Designing an antibody against a Paracoccus DUF4174 protein

The target was a DUF4174 domain-containing protein from Paracoccus, possibly just one domain of it, and the binder was an antibody Fv.

Target: MTRKTMTTLGAIVAALPAAAGELPVTPLTDALLQDLRWQARPVVILGLPDRVRDQIAAFQAASSALADREVVLLTDGPDAARLRDGSDLQVLLIGKDGGVKMSEAGMVDPDRIIGLIDAMPMRRRETR

Starting binder: VH: QVQLVESGGGVVQPGGSLRLSCAASGFTSSTAFDHWVRQVPGKGLEWVAIIRYDGSGEYYADSVQGRFTISRDNSKKTLFLRMNSLRAEDTAVYYCAKALSSTQGFLYWGQGTLVTVSS VL: DIQMTQSPSTLSASVGDRVTITCRASQGIINGLAWYQQKPGKAPKLLIYKASTLQSGVPSRFSGSGSGTEFTLTITSLQPEDFATYYCQQYGVGITFGQGTKVEIK

Co-folded model of the target and the binder:
């Protein structure tokens, strides 16, 4: 077992079940986004470190609900530049198909993310 | 070694229903994603639907959403496409296809089955 | 949805020629792009995925390049068995195919 390969897609996907505990936060790479397609809904948090930290804390307070919806929290990483809008805090929701469903400047309430996901046709099929 | 065989194609009237099957052999249970892809004879390819390896999620092209249902029977290693409310524009050769991961293309394809929707 | 535009639609070439086919995505797809070869009456065959990764068993005369929105398939020395229709397919945002490029004998 190699220590770095344990953070692969399999480890991230295995951490998605609604089991207790805070959602992990992982640096964004293009490889990770591609691996998560059809399996998870990345929420990407970019911006100034203290703004990002506050946003992460807000989402982690809703970890159980977000994990039930297969949300994965991603933050700044090697490939994040192509997503940036330049704001001090930016939050993106990426659907299971890989499309950006929301990109907003400023703090985002977790209930906003939950509401968007619950309105998606793909989410309705998951809860059947 | 690895084979996909589609069946269930045929001629059907508009508004009718049809069920396609895709039997897989030579696979382990670790196949990541199953797809249906169609092609109007002499024309290009159009993706139709995907189902996750564990059966927990299914997704559709807008053109078939609400009319088609993809499903999978892992015990029989069989993929299905239930097609309801068929239209003339659904006439095509239907292929099942498999991708080993979300980062790879469709590595395995069947030979296709023809569906003709005509009055 | 992301539109995939291939060019040219038809290409006439001789054995031994260098052939280049281009695929343009309407939005960025990173490297989520595959190339397929299809002969009449047959299913498509995967040549390249991740824009530039050659599928096992595919001859090294095939290569892919590009990222983002612009992608190219190159055949460096066309062989008789390479006369076929070629499709690009994006899988970065949903799944969409290009309209195809038919490579014909000159």
């Amino acid at each position: 077992m190699t220590r770095k390969t344990m953070t692969t897609l399999g480890a991230i996907v295995a951490a998605l079940p609604a089991a207790a505990g805070e959602l992990p936060v992982t640096p964004l790479t293009d490889a990770l986004l591609q691996d998560l397609r059809w399996q998870a809904r990345p929420v990407v948090i970019l911006g100034l470190p203290d703004r990002v930290r506050d946003q992460i804390a807000a989402f982690q307070a809703a970890s159980s609900a977000l994990a039930d919806r297969e949300v994965v929290l991603l933050t700044d990483g090697p490939d994040a530049a192509r997503l940036r809008d330049g704001s001090d805090l930016q939050v993106l929701l990426i659907g299971k198909d890989g499309g950006v469903k929301m990109s907003e400047a400023g703090m985002v309430d977790p209930d906003r993310i939950i509401g968007l996901i619950d309105a998606m046709p793909m989410r309705r099929r998951e809860t059947r | 070694q690895v084979q996909l065989v589609e069946s269930g194609g045929g001629v059907v009237q508009p508004g009718g229903s049809l069920r396609l099957s895709c039997a897989a052999s030579g696979f382990t249970s670790s196949t990541a994603f199953d797809h249906w892809v169609r092609q109007v004879p002499g024309k290009g390819l159009e993706w139709v639907a995907i189902i996750r390896y564990d059966g927990s999620g299914e997704y559709y092209a807008d053109s078939v959403q609400g009319r088609f249902t993809i499903s999978r029977d892992n015990s029989k290693k069989t993929l299905f496409l239930r097609m309801n409310s068929l239209r003339a524009e659904d006439t095509a050769v239907y292929y099942c296809a498999k991708a080993l991961s979300s980062t790879q293309g469709f590595l395995y394809w069947g030979q296709g089955t023809l569906v003709t929707v005509s009055s | 949805d992301i539109q995939m535009t291939q060019s040219p639609s038809t290409l006439s070439a001789s054995v031994g020629d260098r052939v280049t086919i281009t695929c343009r995505a309407s939005q960025g797809i990173i490297n989520g792009l595959a190339w397929y070869q299809q002969k009449p009456g047959k299913a498509p065959k995967l040549l390249i995925y991740k824009a530039s990764t050659l599928q096992s068993g595919v001859p090294s005369r095939f290569s892919g390049s590009g990222s983002g929105t612009e992608f190219t398939l190159t055949i460096t020395s066309l062989q008789p068995e390479d006369f076929a229709t070629y499709y690009c397919q994006q899988y970065g945002v949903g799944i969409t195919f290009g309209q195809g490029t038919k490579v014909e004998i000159k």

The site combined helical residues, including Q34, D35, M122 and R125, with loops at R37–Q39 and K96–G99. Binder residues are marked HC (heavy chain) or LC (light chain), numbered sequentially along each; unmarked residues are the target's. All structures and outcomes were model predictions, and experiments might show otherwise. Each variant was made from the best so far, the working design, and compared with it.

1. The first variant combined HC Y59R and LC G32N. The CDR-H2 tyrosine had packed on W38, K96 and M122 and hydrogen-bonded to K96 and E126; the CDR-L1 glycine had grazed Q34. With these edits, predicted binding weakened greatly. No reliable pose emerged. Losing the ring and placing a positive charge near K96 might explain it, though neither edit was isolated.

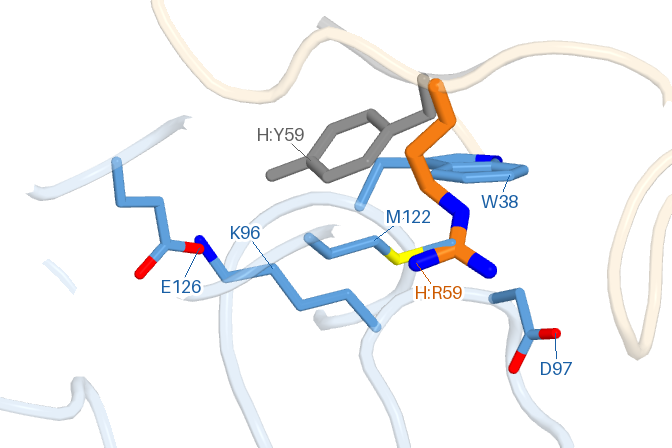
HC Y59R laid onto the earlier pose near W38, K96 and M122, with the old side chain gray, the new one orange and target residues blue. These views use one predicted model apiece and draw its polar contacts as dashes; the text goes by what most predictions agree on, which may be fewer bonds.

2. HC F33Y in CDR-H1 came with LC Y91R in CDR-L3. The phenylalanine had packed on W38 and Q39, and the tyrosine's backbone had hydrogen-bonded to R37. What followed was a large predicted impairment. The complex could not be modelled confidently; an arginine so near R37 may have been repelled.

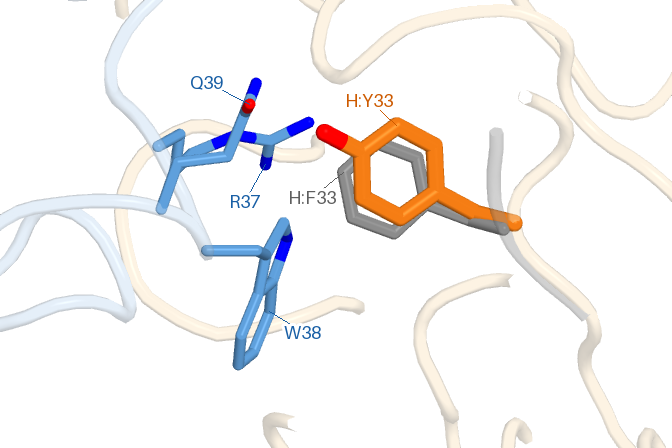
HC F33Y laid onto the earlier pose, with R37, W38 and Q39.

3. Next came HC E58D and LC G32W. The CDR-H2 glutamate had packed and formed a salt bridge with R125, while the glycine had scarcely reached Q34. This variant far outperformed the working design in prediction and replaced it. The aspartate kept the bridge, and the tryptophan packed on D30 and Q34 and hydrogen-bonded to Q34. The pose shifted, moving HC R52 away from E70 and K96. The large ring plausibly filled empty space, though the edits were tested together.

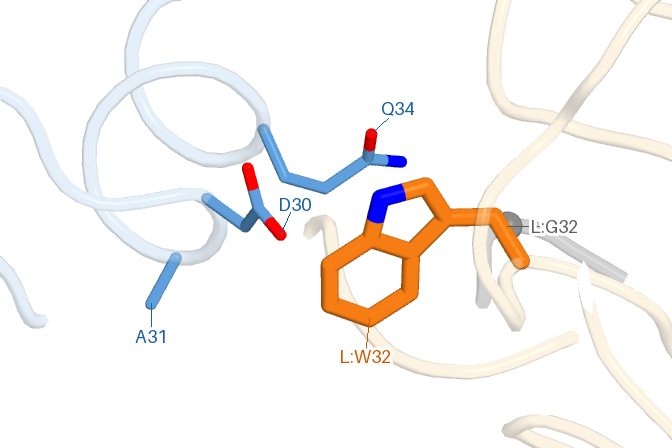
LC G32W with D30, A31 and Q34.

4. LC I95V shortened a CDR-L3 side chain that now barely met R37. The predicted consequence was preserved binding, and the edit was not kept. Valine was equally peripheral. HC D58 lost its bridge to R125, suggesting that this pairing mattered little.

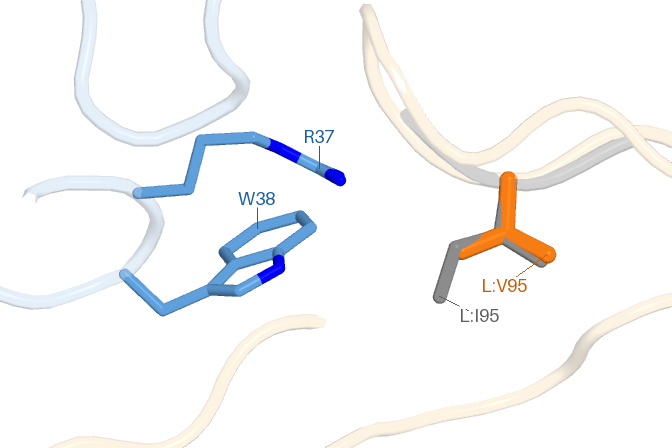
LC I95V with R37 and W38.

5. HC F33Y, now alone, added a hydroxyl to the ring lying against W38 and Q39. It made the binder a worse predicted partner for the target. Tyrosine still packed on W38 but traded packing on Q39 for a hydrogen bond, which perhaps did not repay the cost of taking the hydroxyl out of water.

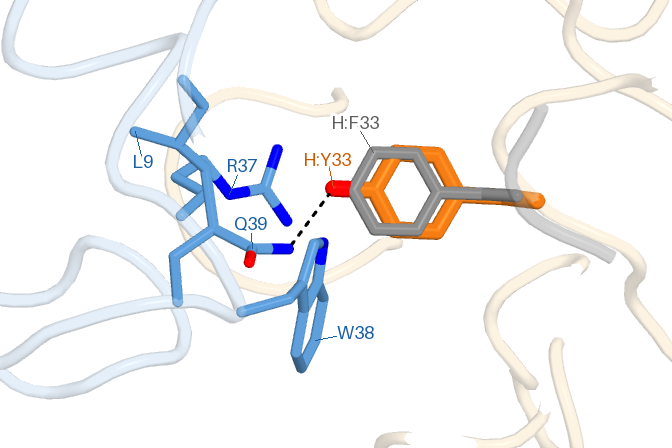
HC F33Y with R37, W38 and Q39.

6. HC T103R replaced a CDR-H3 threonine that only brushed Q34 and D35. The model suggested higher affinity than before, and this became the working design. Arginine formed a salt bridge with D35, probably because it supplied both reach and opposite charge. Framework residue HC W47 also settled against W38.

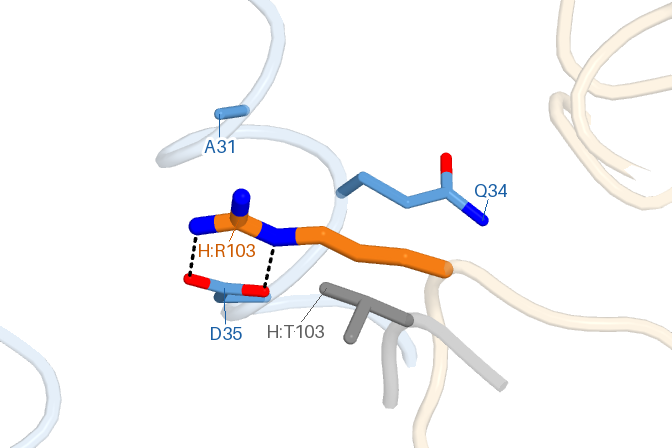
HC T103R with A31, Q34 and D35.

7. HC Y59M removed the ring that packed on W38, K96 and M122 and the hydroxyl bonded to K96. With this edit, predicted binding weakened. Methionine touched W38 and D97 but lost K96 and M122, and HC W47 left W38. A flexible chain apparently could not replace tyrosine's broad face and polar tip.

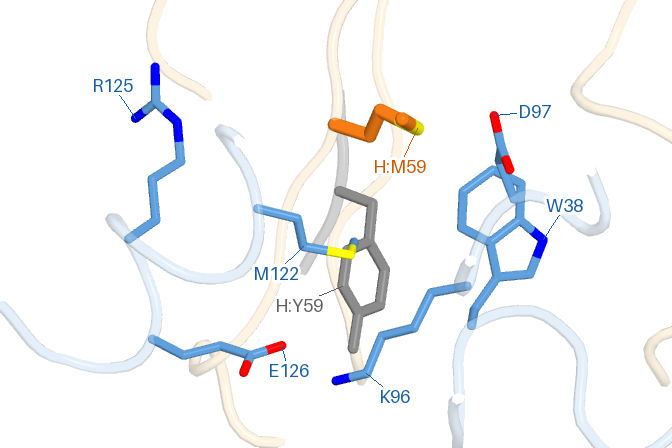
HC Y59M with W38, K96, D97 and M122.

8. The binder was changed by LC W32G and LC G92F. The tryptophan had packed on and hydrogen-bonded to Q34; the CDR-L3 glycine's backbone had bonded to R37. A large predicted impairment followed. Phenylalanine kept that bond, but the new glycine hardly touched Q34, and the backbones of HC S102 and LC Y91 lost their bonds to it. The missing tryptophan was the likelier cause, though added bulk might have contributed.

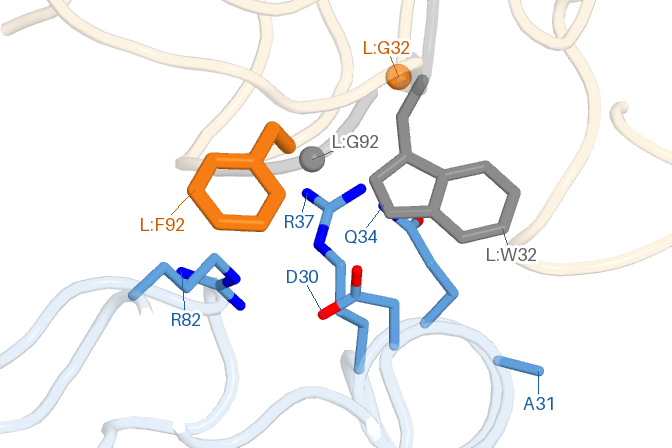
LC W32G and LC G92F with D30, Q34 and R37.

9. HC R52K was paired with HC S102N. The CDR-H2 arginine had only skimmed residues including W38, Q39 and E70, while the CDR-H3 serine had hydrogen-bonded with Q34. The pair outperformed the working design in prediction and was carried forward. Lysine hydrogen-bonded to Q39; asparagine packed on Q34 and bonded to the backbone of Q34, D35 and R37. An amide, both donor and acceptor, suits exposed backbone, but either edit could have supplied the gain.

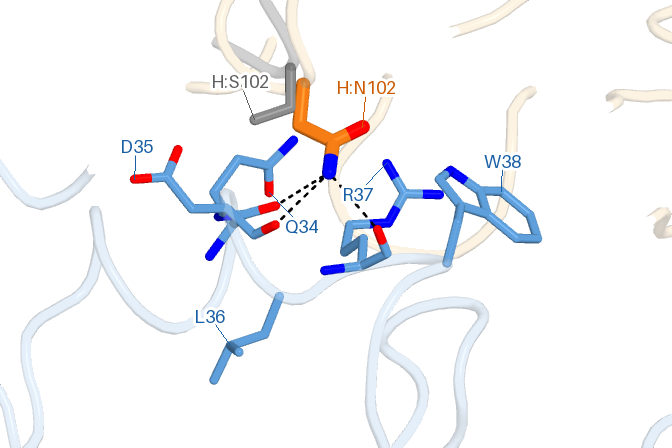
HC S102N with Q34, D35 and R37.

10. HC R103K and LC Y91S altered the arginine bridging to D35 and the tyrosine whose backbone bonded to Q34 and R37. The computed consequence was weakened binding. Yet lysine kept the bridge and packed on A31 and Q34, while serine kept the backbone bonds and added a hydrogen bond to Q34. The contacts did not explain the loss.

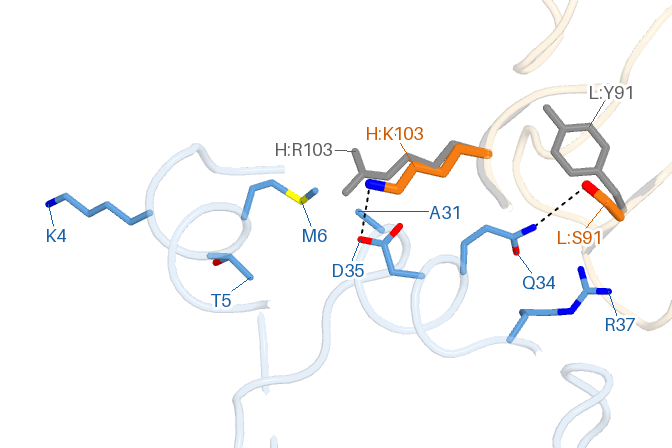
HC R103K and LC Y91S with A31, Q34, D35 and R37.

11. HC D58E restored glutamate where aspartate now barely reached R125, and LC G92A added a methyl where the backbone held R37. Together they made no real difference to predicted binding and were not kept. Their contacts were unchanged, hinting that the tryptophan had driven the gain in variant 3.

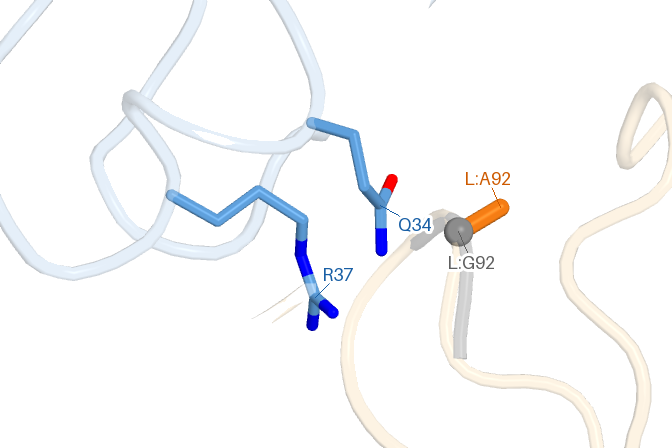
LC G92A with Q34 and R37.

12. HC Y59L and LC G92R replaced the tyrosine against W38, K96 and M122 and the glycine bonded to R37. The model put affinity far lower than before and found no dependable pose. Losing the ring, adding positive charge beside R37, or both could have been responsible.

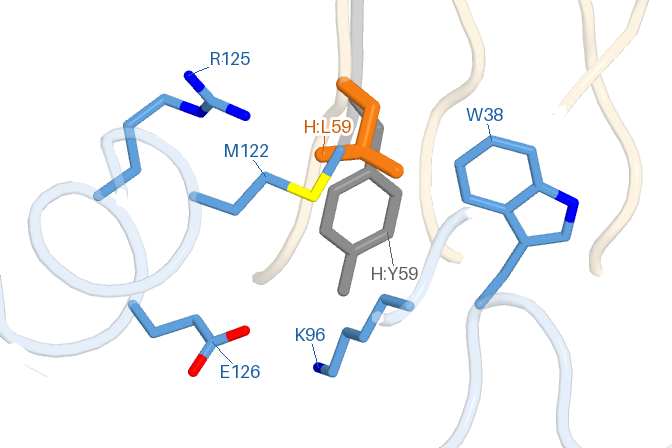
HC Y59L laid onto the earlier pose, with W38, K96 and M122.

13. LC W32S put a small polar residue in place of the tryptophan packed and hydrogen-bonded against Q34. With this edit, predicted binding weakened sharply. Serine still hydrogen-bonded to Q34, but the packing vanished, as did the backbone bonds from HC N102 and LC Y91 to Q34. The ring's bulk therefore seemed to matter, perhaps by seating the neighbouring loops.

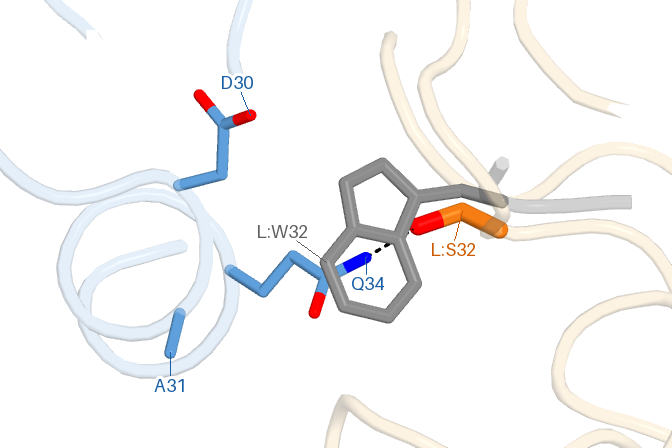
LC W32S with D30, A31 and Q34.

14. The next edits were HC N102T and LC G92S. Asparagine had bonded to the backbone of Q34, D35 and R37, and glycine's backbone to R37. No net effect was predicted, so the working design stayed. Threonine held only Q34, serine kept R37, and HC K52 lost its bond to Q39. The lost bonds appeared dispensable, tempering the explanation for variant 9.

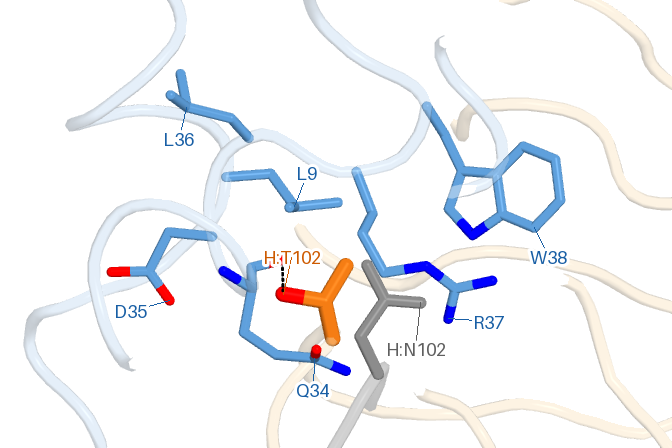
HC N102T with Q34, D35 and R37.

15. HC Y59T and HC R103K changed the tyrosine spanning W38, K96 and M122 and the arginine paired with D35. The variant underperformed the working design in prediction. Threonine packed on W38 and M122 but lost K96, while lysine kept the salt bridge. Tyrosine's removal was a plausible cause, although the lysine had also appeared in variant 10.

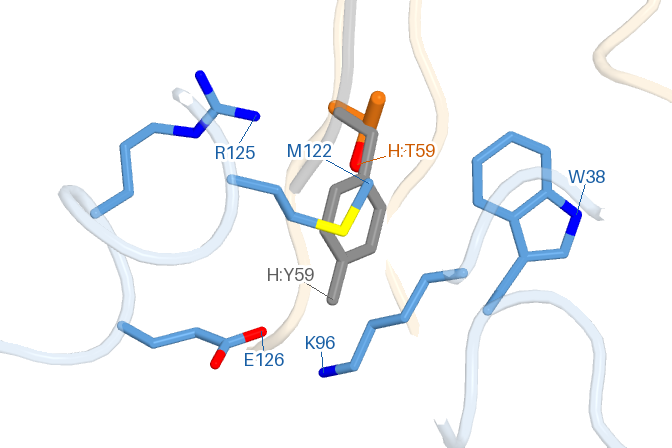
HC Y59T with W38, K96 and M122.

16. HC R103P exchanged the arginine bridging to D35 for proline. The predicted consequence was greatly weakened binding. Proline made no lasting contact, and neighbouring HC N102 lost part of its hold on Q34 and D35. Besides removing the charge, proline probably constrained the loop unfavourably.

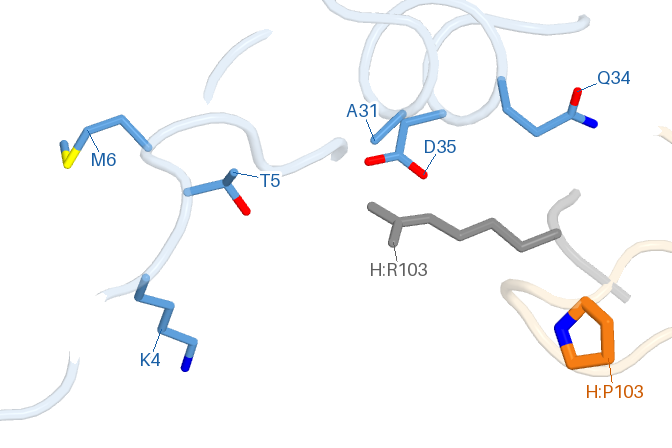
HC R103P with A31, Q34 and D35.

17. LC I30L reshaped a CDR-L1 side chain packed on D30 and R82. It left the binder predicted to bind no differently and was not adopted. Leucine touched the same residues, suggesting that either branching pattern fitted.

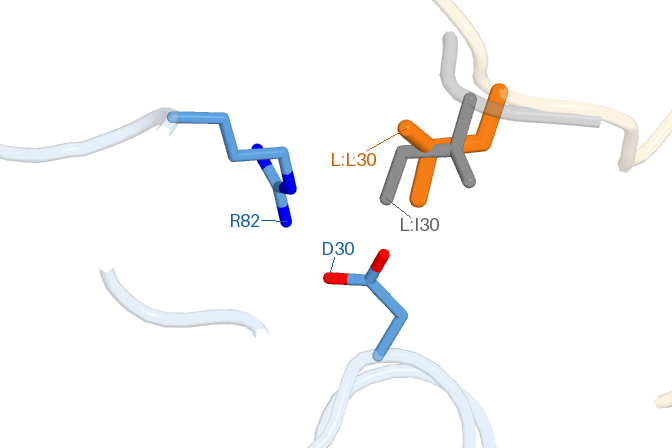
LC I30L with D30 and R82.

The best design overall was variant 9, carrying HC R52K, HC E58D, HC S102N, HC T103R and LC G32W. It was predicted to bind far better than the starting design, with a confidently modelled interface.

Final binder: VH: QVQLVESGGGVVQPGGSLRLSCAASGFTSSTAFDHWVRQVPGKGLEWVAIIKYDGSGDYYADSVQGRFTISRDNSKKTLFLRMNSLRAEDTAVYYCAKALSNRQGFLYWGQGTLVTVSS VL: DIQMTQSPSTLSASVGDRVTITCRASQGIINWLAWYQQKPGKAPKLLIYKASTLQSGVPSRFSGSGSGTEFTLTITSLQPEDFATYYCQQYGVGITFGQGTKVEIK

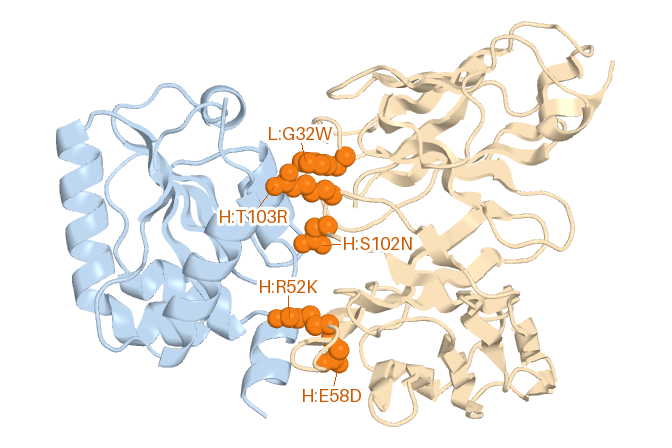
The final complex, with the target pale blue, the binder pale orange and side chains that differ from the start as orange spheres.

For this target, the predictions favored aromatic packing around Q34 and W38: tryptophan at LC 32 against Q34, phenylalanine at HC 33 against W38 and Q39, and tyrosine at HC 59 across W38, K96 and M122. D35 was best met by arginine at HC 103; lysine kept the bridge but appeared only in weaker-ranked pairs. A compact polar residue, asparagine or threonine, suited HC 102. CDR-L3 held R37 through its backbone, with tyrosine preferred at LC 91 and small residues tolerated at LC 92, though both were tested only in pairs. Conservative swaps at HC 58, LC 30 and LC 95 mattered little.

The predictions argued against shrinking LC W32, replacing HC Y59, adding a hydroxyl to HC F33 or putting proline at HC 103, and more tentatively against arginine or added bulk in CDR-L3 near R37. A hydrogen bond, whether new or retained, did not make up for lost aromatic packing.